# Nanobody substitutions against a Frigoribacterium CSD domain-containing protein

The target, a CSD domain-containing protein from an unclassified Frigoribacterium: MDDAAPLGQFQGEYQVGTVRWFNRELGWGFIVADGNGQELFADKLFTLPKRTLLHTGQRVSFRVHTFRTGPAAVDIVPAPQSET

The starting nanobody (numbered sequentially along the chain): EVQLLESGGGLVQAGDSLRLSCAASGRTFSIVLMGWFRQAPGKEREFVAAISRIIGSTYYADSVKGRFTISRDNAKNTVYLQMNSLKPEDTAIYYCAASELGRVRSGSENDYANYWGQGTQVTVSS

Here is the predicted structure of the unmutated complex.
Amino acid sequence: MDDAAPLGQFQGEYQVGTVRWFNRELGWGFIVADGNGQELFADKLFTLPKRTLLHTGQRVSFRVHTFRTGPAAVDIVPAPQSET
Amino acid sequence: EVQLLESGGGLVQAGDSLRLSCAASGRTFSIVLMGWFRQAPGKEREFVAAISRIIGSTYYADSVKGRFTISRDNAKNTVYLQMNSLKPEDTAIYYCAASELGRVRSGSENDYANYWGQGTQVTVSS
């Protein structure tokens, strides 16, 4: 079972950051948030649209959702104002 | 610091099943991914399977898809690798591996593990 998203939509303010590293074959990686430098787990299941593969160095917009097991980036989209 | 302890290896016949366990201890709260690699004699270590501790997503090498299943028991900080329909080609030392938040290095898409177990031998005879 790879559908970990809750039934409702995620909440919170959008933030921007940079994909620190992304394994395109497996579909996961890490994003570093601009504001606080927080490193967040990122999975292709939480991109918009789902299964969008990210690139290392890509600028992205996202929300932070704290699962019981830890924080992750969700609702991930490209940030069109950045060249990353 | 995190320690990983594998168990469940052994000698089985082709077609049999085995279940490997990897228990994590120590400061495990920052572990975001756990999984398995294997190394056959004379070969490079290769990725087998991993599971996200945060969202539960699973990842498999093509060579084991459909035969191996990774799962987790968060209460025990343990991951399991259920290996079905074993083949002689699966013979290897299986290593548990874990990735820690904030410690994943850039540069190599396959070099994400921060901690390694000592390995458990799986031998599949024909």
């Amino acid at each position: 079972m790879d559908d970990a998203a809750p039934l409702g939509q995620f909440q919170g303010e959008y933030q921007v950051g940079t994909v620190r590293w992304f394994n395109r074959e497996l579909g996961w990686g890490f994003i570093v948030a601009d504001g606080n430098g927080q490193e967040l787990f990122a999975d292709k299941l939480f991109t918009l649209p789902k299964r969008t593969l990210l690139h290392t160095g890509q600028r992205v917009s996202f929300r932070v959702h704290t699962f019981r097991t830890g924080p992750a980036a969700v609702d991930i989209v490209p940030a069109p104002q950045s060249e990353t | 610091e995190v320690q990983l302890l594998e168990s469940g290896g052994g000698l089985v016949q082709a077609g049999d099943s085995l279940r490997l366990s990897c228990a994590a201890s120590g400061r495990t709260f920052s572990i975001v991914l756990m999984g398995w690699f294997r190394q056959a004699p004379g070969k490079e270590r290769e990725f087998v399977a991993a599971i996200s501790r945060i969202i539960g997503s699973t990842y498999y090498a093509d060579s084991v898809k459909g035969r191996f299943t990774i799962s987790r028991d968060n209460a025990k900080n343990t991951v399991y690798l259920q290996m079905n329909s074993l083949k002689p080609e699966d013979t290897a030392i299986y290593y548990c591996a874990a990735s820690e938040l904030g410690r994943v290095r850039s540069g190599s898409e396959n070099d994400y593990a921060n901690y390694w177990g000592q390995g458990t031998q799986v031998t599949v005879s024909s």

None of these binders has been made or tested, so all structures and outcomes are computed.

## I54F/I55G

With I54F/I55G in CDR2, the variant scores below the starting design, which stays as the current lead. The pair adds an aromatic ring and removes the neighboring side chain, but neither design docks with confidence, so contacts cannot explain the difference.

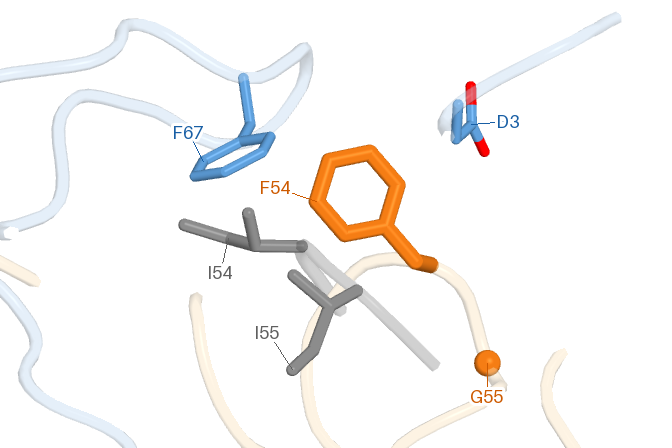
I54F/I55G near target D3 and F67, with the old binder laid onto the new pose (old side chains gray, new orange, target residues blue). In every panel, a dashed line is a polar contact in that particular model; a bond that most other predictions lack is treated as absent in the text.

## L33V/S99V

The modelled interaction gets stronger with L33V/S99V, and this becomes the current lead. A credible pose now emerges: V33 in CDR1 rests against target W28 and F41, and V99 in CDR3 against target F30. Compact hydrophobic side chains plausibly suit these aromatic strand residues, though neither valine can be credited alone.

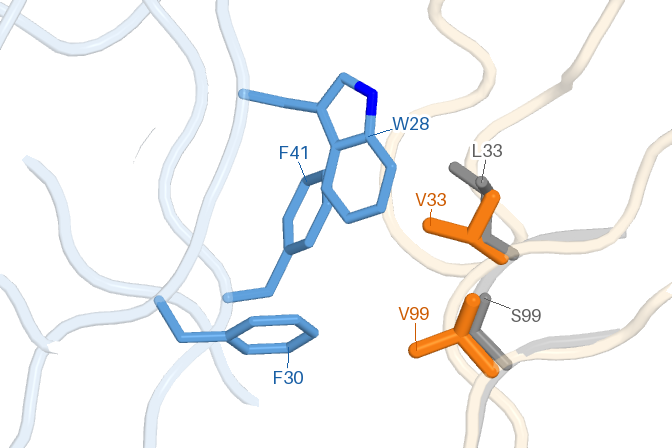
L33V/S99V with target W28, F30 and F41.

## I54T/E109R

I54T/E109R is predicted to be harmful. In the current lead, I54 contacts target F41, F67, T69 and G70 and makes a backbone hydrogen bond to T69, while E109 in CDR3 only grazes the target. The variant has no reliable pose. Threonine may be too small and polar for that greasy patch, although the charge reversal could also contribute.

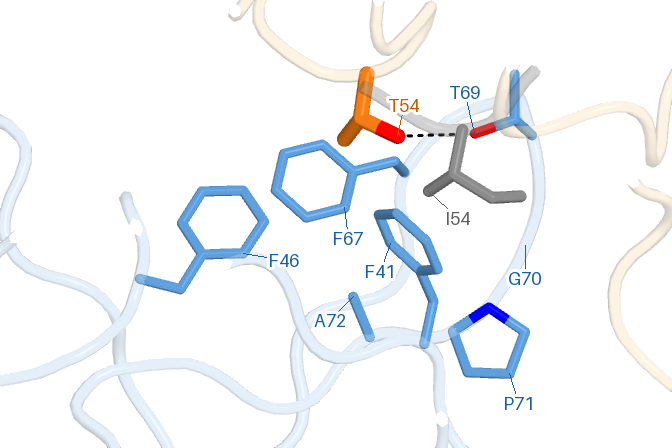
I54T near target F41, F67, T69 and G70.

## S52W/Y59F

S52W/Y59F scores far below the current lead, and its placement becomes uncertain. In CDR2, S52 lies against target F41, where tryptophan probably lacks room. Y59 leans on target L26 and W28 and hydrogen-bonds to target D43; phenylalanine keeps the ring but lacks the hydroxyl for that bond.

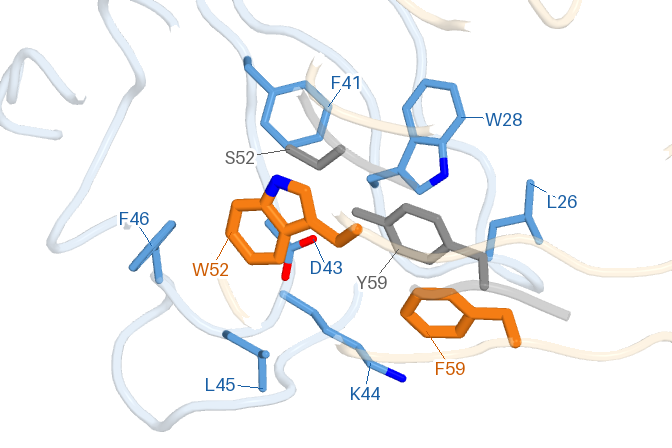
S52W/Y59F near target L26, W28, F41 and D43.

## Y59L/V104K

The modelled interface deteriorates sharply with Y59L/V104K. Leucine offers neither the ring nor the hydroxyl of Y59, and lysine brings a long, charged chain where V104 of CDR3 meets target W21 and F30. Either could account for the loss of a dependable pose.

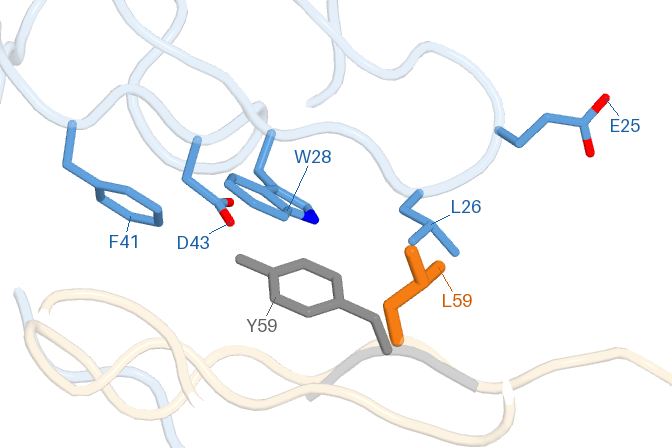
Y59L near target L26, W28 and D43, with the variant laid onto the earlier design's pose.

## V33A/A113P

V33A/A113P is computed to be strongly unfavorable. Alanine trims away the methyl groups that V33 presents to target W28 and F41. A113 has no consistent target contact, but proline could distort the base of CDR3. The variant no longer docks convincingly, so the two effects cannot be separated.

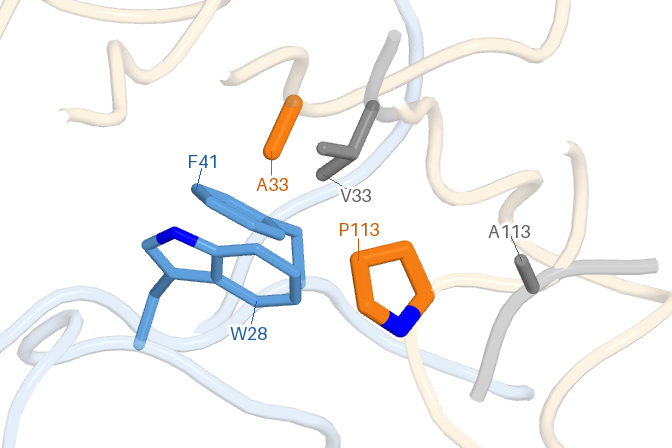
V33A/A113P, with target W28 and F41 drawn.

## Y59R/V99G

For Y59R/V99G, the modelled interaction gets weaker. Arginine could in principle pair with target D43, but may be a poor replacement for the tyrosine ring against target L26 and W28. Glycine removes the side chain that touches target F30 and loosens the backbone. No clear pose remains.

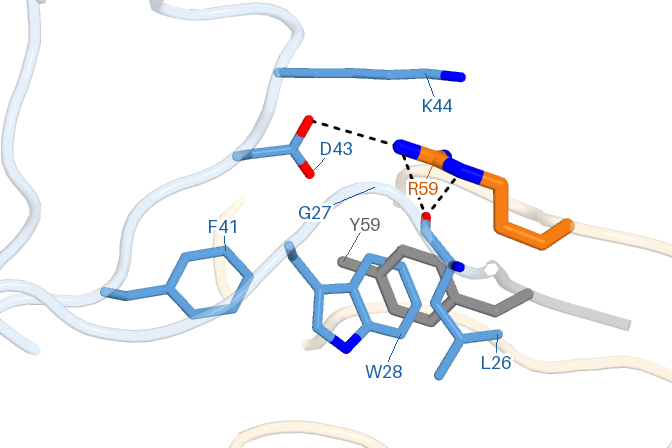
Y59R near target L26, W28 and D43.

## S57D/G102S

S57D/G102S is predicted to be very harmful, leaving the binding mode unresolved. S57 in CDR2 brushes target D43 and L45, so aspartate risks repulsion from D43. G102 in CDR3 makes a backbone hydrogen bond to target E39, perhaps in a conformation that serine adopts less easily.

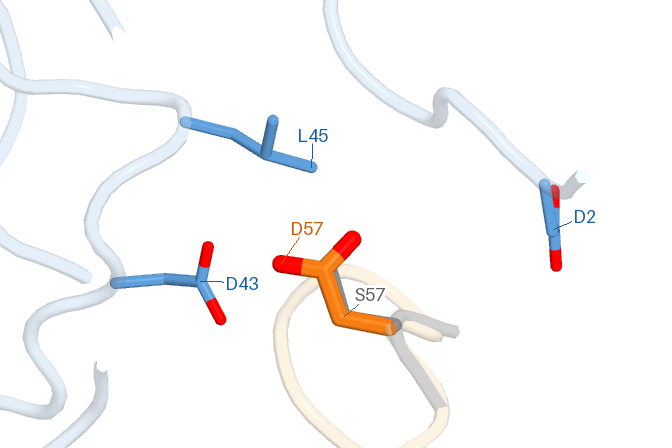
S57D near target D43 and L45, with the variant laid onto the earlier design's pose.

## Y59F/S108Q

Y59F/S108Q falls far below the current lead and yields no trustworthy pose. S108 in CDR3 has no regular target contact, so the likelier cause is the lost bond from Y59 to target D43. Both variants carrying F59 fare very poorly, though each has a second substitution.

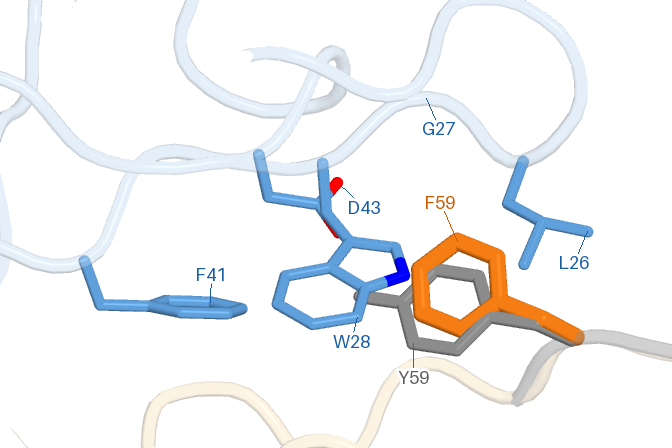
Y59F near target L26, W28 and D43, with the variant laid onto the earlier design's pose.

## V32L/I54T

With V32L/I54T, the modelled interaction gets much weaker and the pose is poorly defined. V32 in CDR1 sits against target F30, where the longer leucine may not fit. Threonine again reduces the hydrophobic surface that I54 offers target F41 and F67.

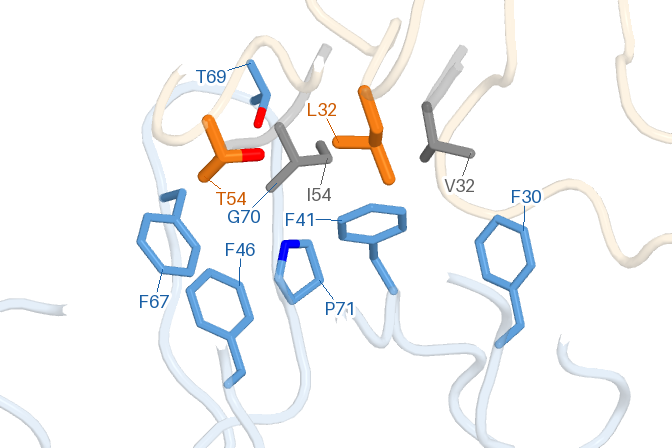
V32L/I54T near target F30, F41 and F67.

## I55P/G56R

The CDR2 pair I55P/G56R is computed to be highly unfavorable. I55 nestles among target F41, D43, F46 and F67, while G56 makes no lasting contact. Adding proline and removing glycine both restrict the backbone, so a reshaped loop may be why the variant finds no convincing pose.

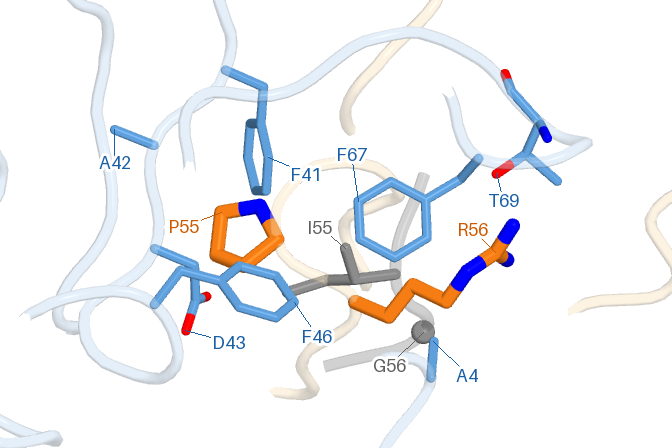
I55P/G56R near target F41, D43, F46 and F67, with the variant laid onto the earlier design's pose.

## I54F/E109L

I54F/E109L scores below the current lead and cannot be placed reliably. E109 is peripheral, whereas I54 sits directly against target F41 and F67. Phenylalanine preserves its hydrophobicity, which suggests that shape also matters at position 54.

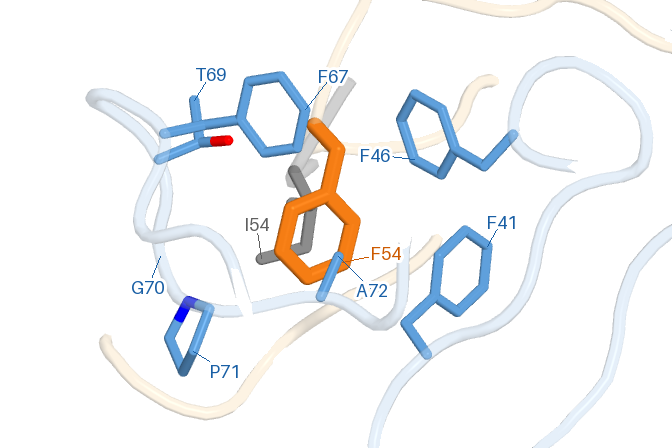
I54F near target F41, F67, T69 and G70.

## V99L/L101Y

The modelled interface deteriorates with V99L/L101Y in CDR3. Both original residues contact target F30, and L101 also reaches target E39 and L40. Enlarging both may crowd this area, although the variant's pose is too uncertain to show it.

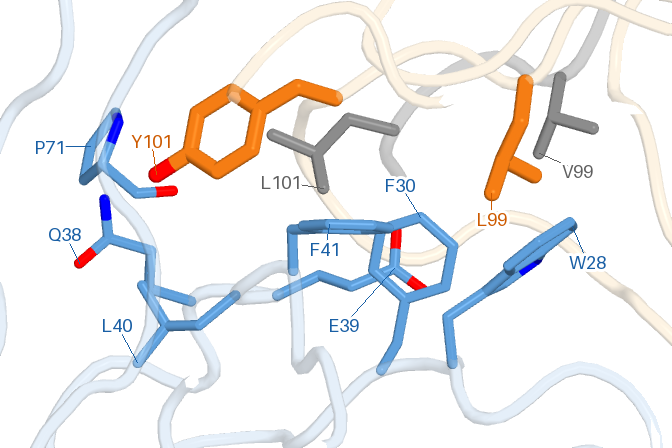
V99L/L101Y near target F30, E39 and L40.

## R103K/V104A

R103K/V104A is predicted to be helpful and becomes the current lead. K103 skims target E39 as arginine did, and A104 keeps the valine's contacts with target W21 and F30. A small nonpolar residue seems acceptable at 104, but unchanged contacts leave the gain unexplained.

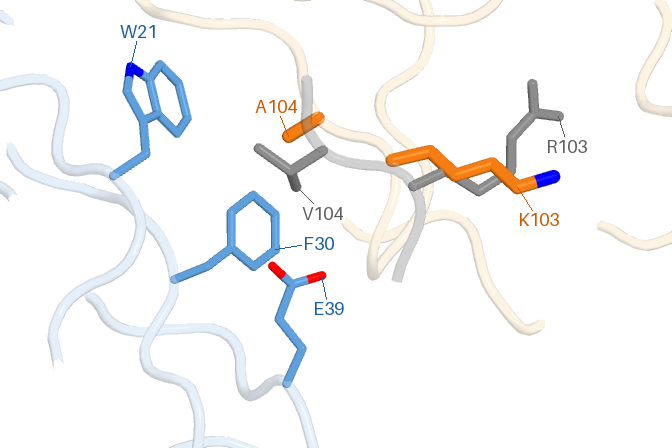
R103K/V104A with target W21, F30 and E39.

## S57G/S106N

S57G/S106N scores far below the current lead, with no well-defined pose. Both serines make only glancing contact, S57 with target D43 and L45, and S106 in CDR3 with target W21. Such light contacts do not explain so large a drop; altered loop conformations might.

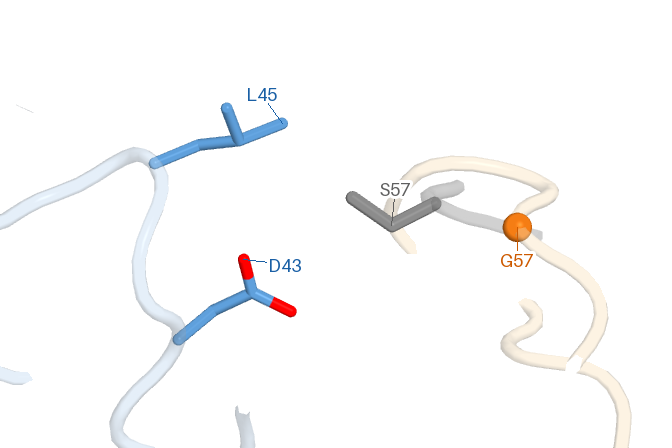
S57G near target D43 and L45.

## E109P/Y112W

The modelled interface improves with E109P/Y112W, which is carried forward. E109 has no persistent contact in the preceding lead, whereas P109 rests on target N23 and E25. W112 keeps the tyrosine's contact with target W21 and extends to target W28, although V99 loses touch with target F30. Proline may stiffen CDR3 while the larger ring covers more aromatic surface.

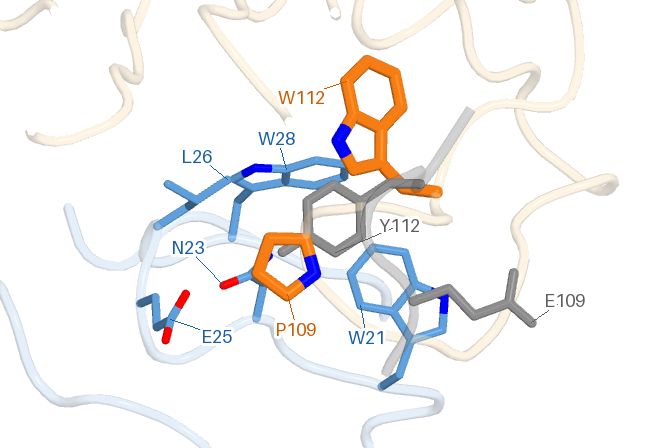
E109P/Y112W with target W21, N23, E25 and W28.

## I54F/A104Y

I54F/A104Y makes the modelled interaction much weaker. F54 keeps the isoleucine's neighbors and spreads onto target P71 and A72, but the backbone hydrogen bond to target T69 disappears, and I55 loses target F41 and D43. Y104 gives up the alanine's backbone bond to target R20 and its contact with target F30. The bulky rings seem to gain some contacts by displacing more useful ones.

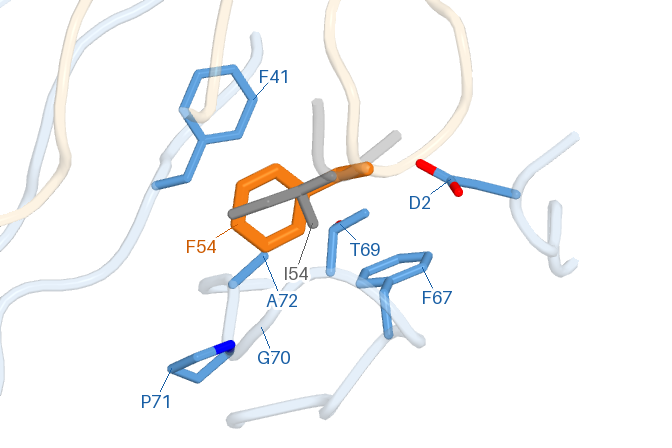
I54F near target F41, F67, T69, P71 and A72.

## F29S/A104V

F29S/A104V scores above the current lead and replaces it. The restored V104 retains the backbone bond to target R20 and the contact with F30, and adds packing on target W21 and E39 plus a backbone bond to E39. Nearby, V99 regains target F30, L101 reaches target P71, and the K103 backbone bonds to E39.

Position 29 in CDR1 has no stable target contact before or after, so valine looks like the direct contributor. Yet the earlier move away from valine also came with a gain, so its value may depend on the surrounding substitutions, including F29S.

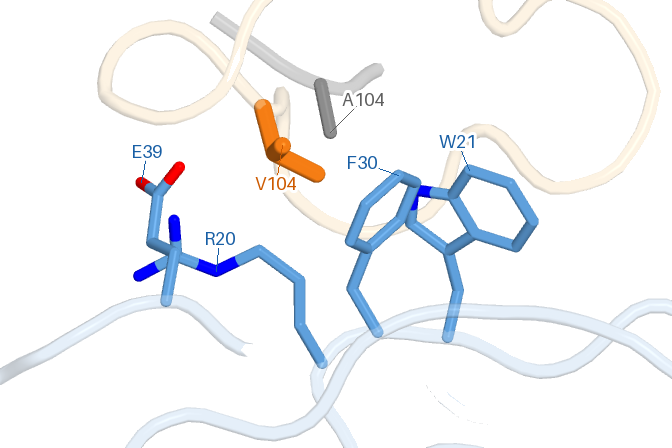
A104V with target R20, W21, F30 and E39.

## I55G/W112Y

I55G/W112Y is computed to be very unfavorable, and the pose loses definition. Glycine strips out the side chain lying against target F41, D43, F46 and F67, while tyrosine shrinks the ring spanning target W21 and W28. Earlier leads dock with Y112, which points toward I55G as the larger problem.

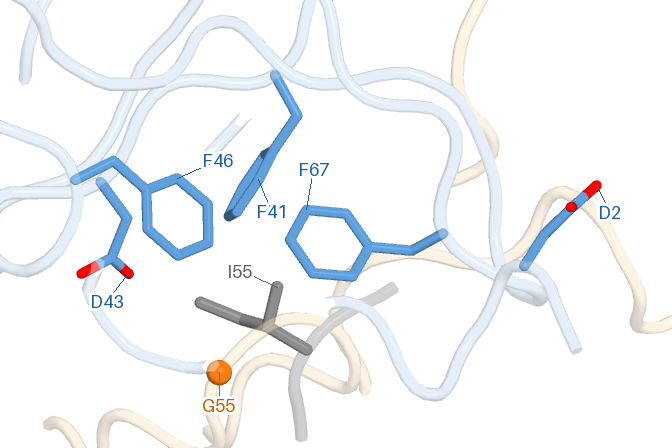
I55G near target F41, D43, F46 and F67.

## What the predictions favor for this target

The best design carries F29S/L33V/S99V/R103K/E109P/Y112W: EVQLLESGGGLVQAGDSLRLSCAASGRTSSIVVMGWFRQAPGKEREFVAAISRIIGSTYYADSVKGRFTISRDNAKNTVYLQMNSLKPEDTAIYYCAAVELGKVRSGSPNDWANYWGQGTQVTVSS

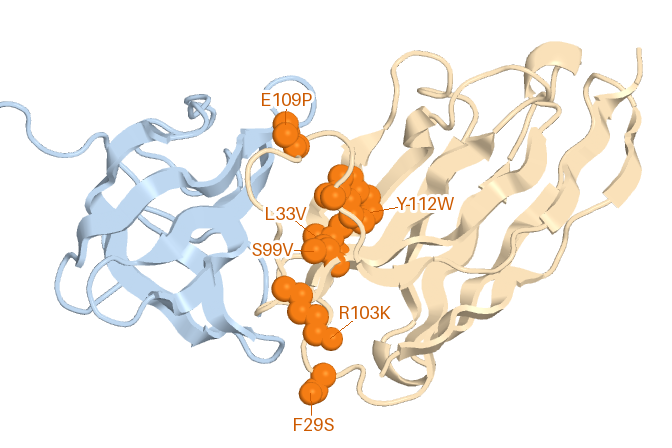
The final complex, target pale blue and binder pale orange, with side chains that differ from the start as orange spheres.

This design scores far above the start, and its predicted interface is moderately confident. Because the substitutions come in pairs, preferences at individual positions are inferences.

The predictions favor covering the target's exposed aromatics with closely fitting hydrophobic side chains. On the binder, that means valine at 33 for target W28 and F41, valines at 32 and 99 and leucine at 101 for target F30, and isoleucines at 54 and 55 for target F41 and F67. Position 104 suits a small nonpolar residue, valine in the final setting. Large rings fit at 112, where tryptophan spans target W21 and W28, and at 59, where tyrosine also hydrogen-bonds to target D43.

Much of the polar recognition uses backbone hydrogen bonds: binder R53 and I54 to target T69, binder 102–104 to target E39, and binder V104, R105 and P109 to target R20, W21 and N23, respectively. Keeping both loops in shape therefore looks important. Binder N110 also bonds to target N23, while in the framework F47 contacts target L26 and R72 forms a salt bridge with target D2.

The models argue against extra bulk at binder positions 32, 52, 54, 99 and 101, a large or charged residue at 104, and shrinking 33, 54, 55 or 99. They also favor leaving Y59, G56, S57 and G102 alone.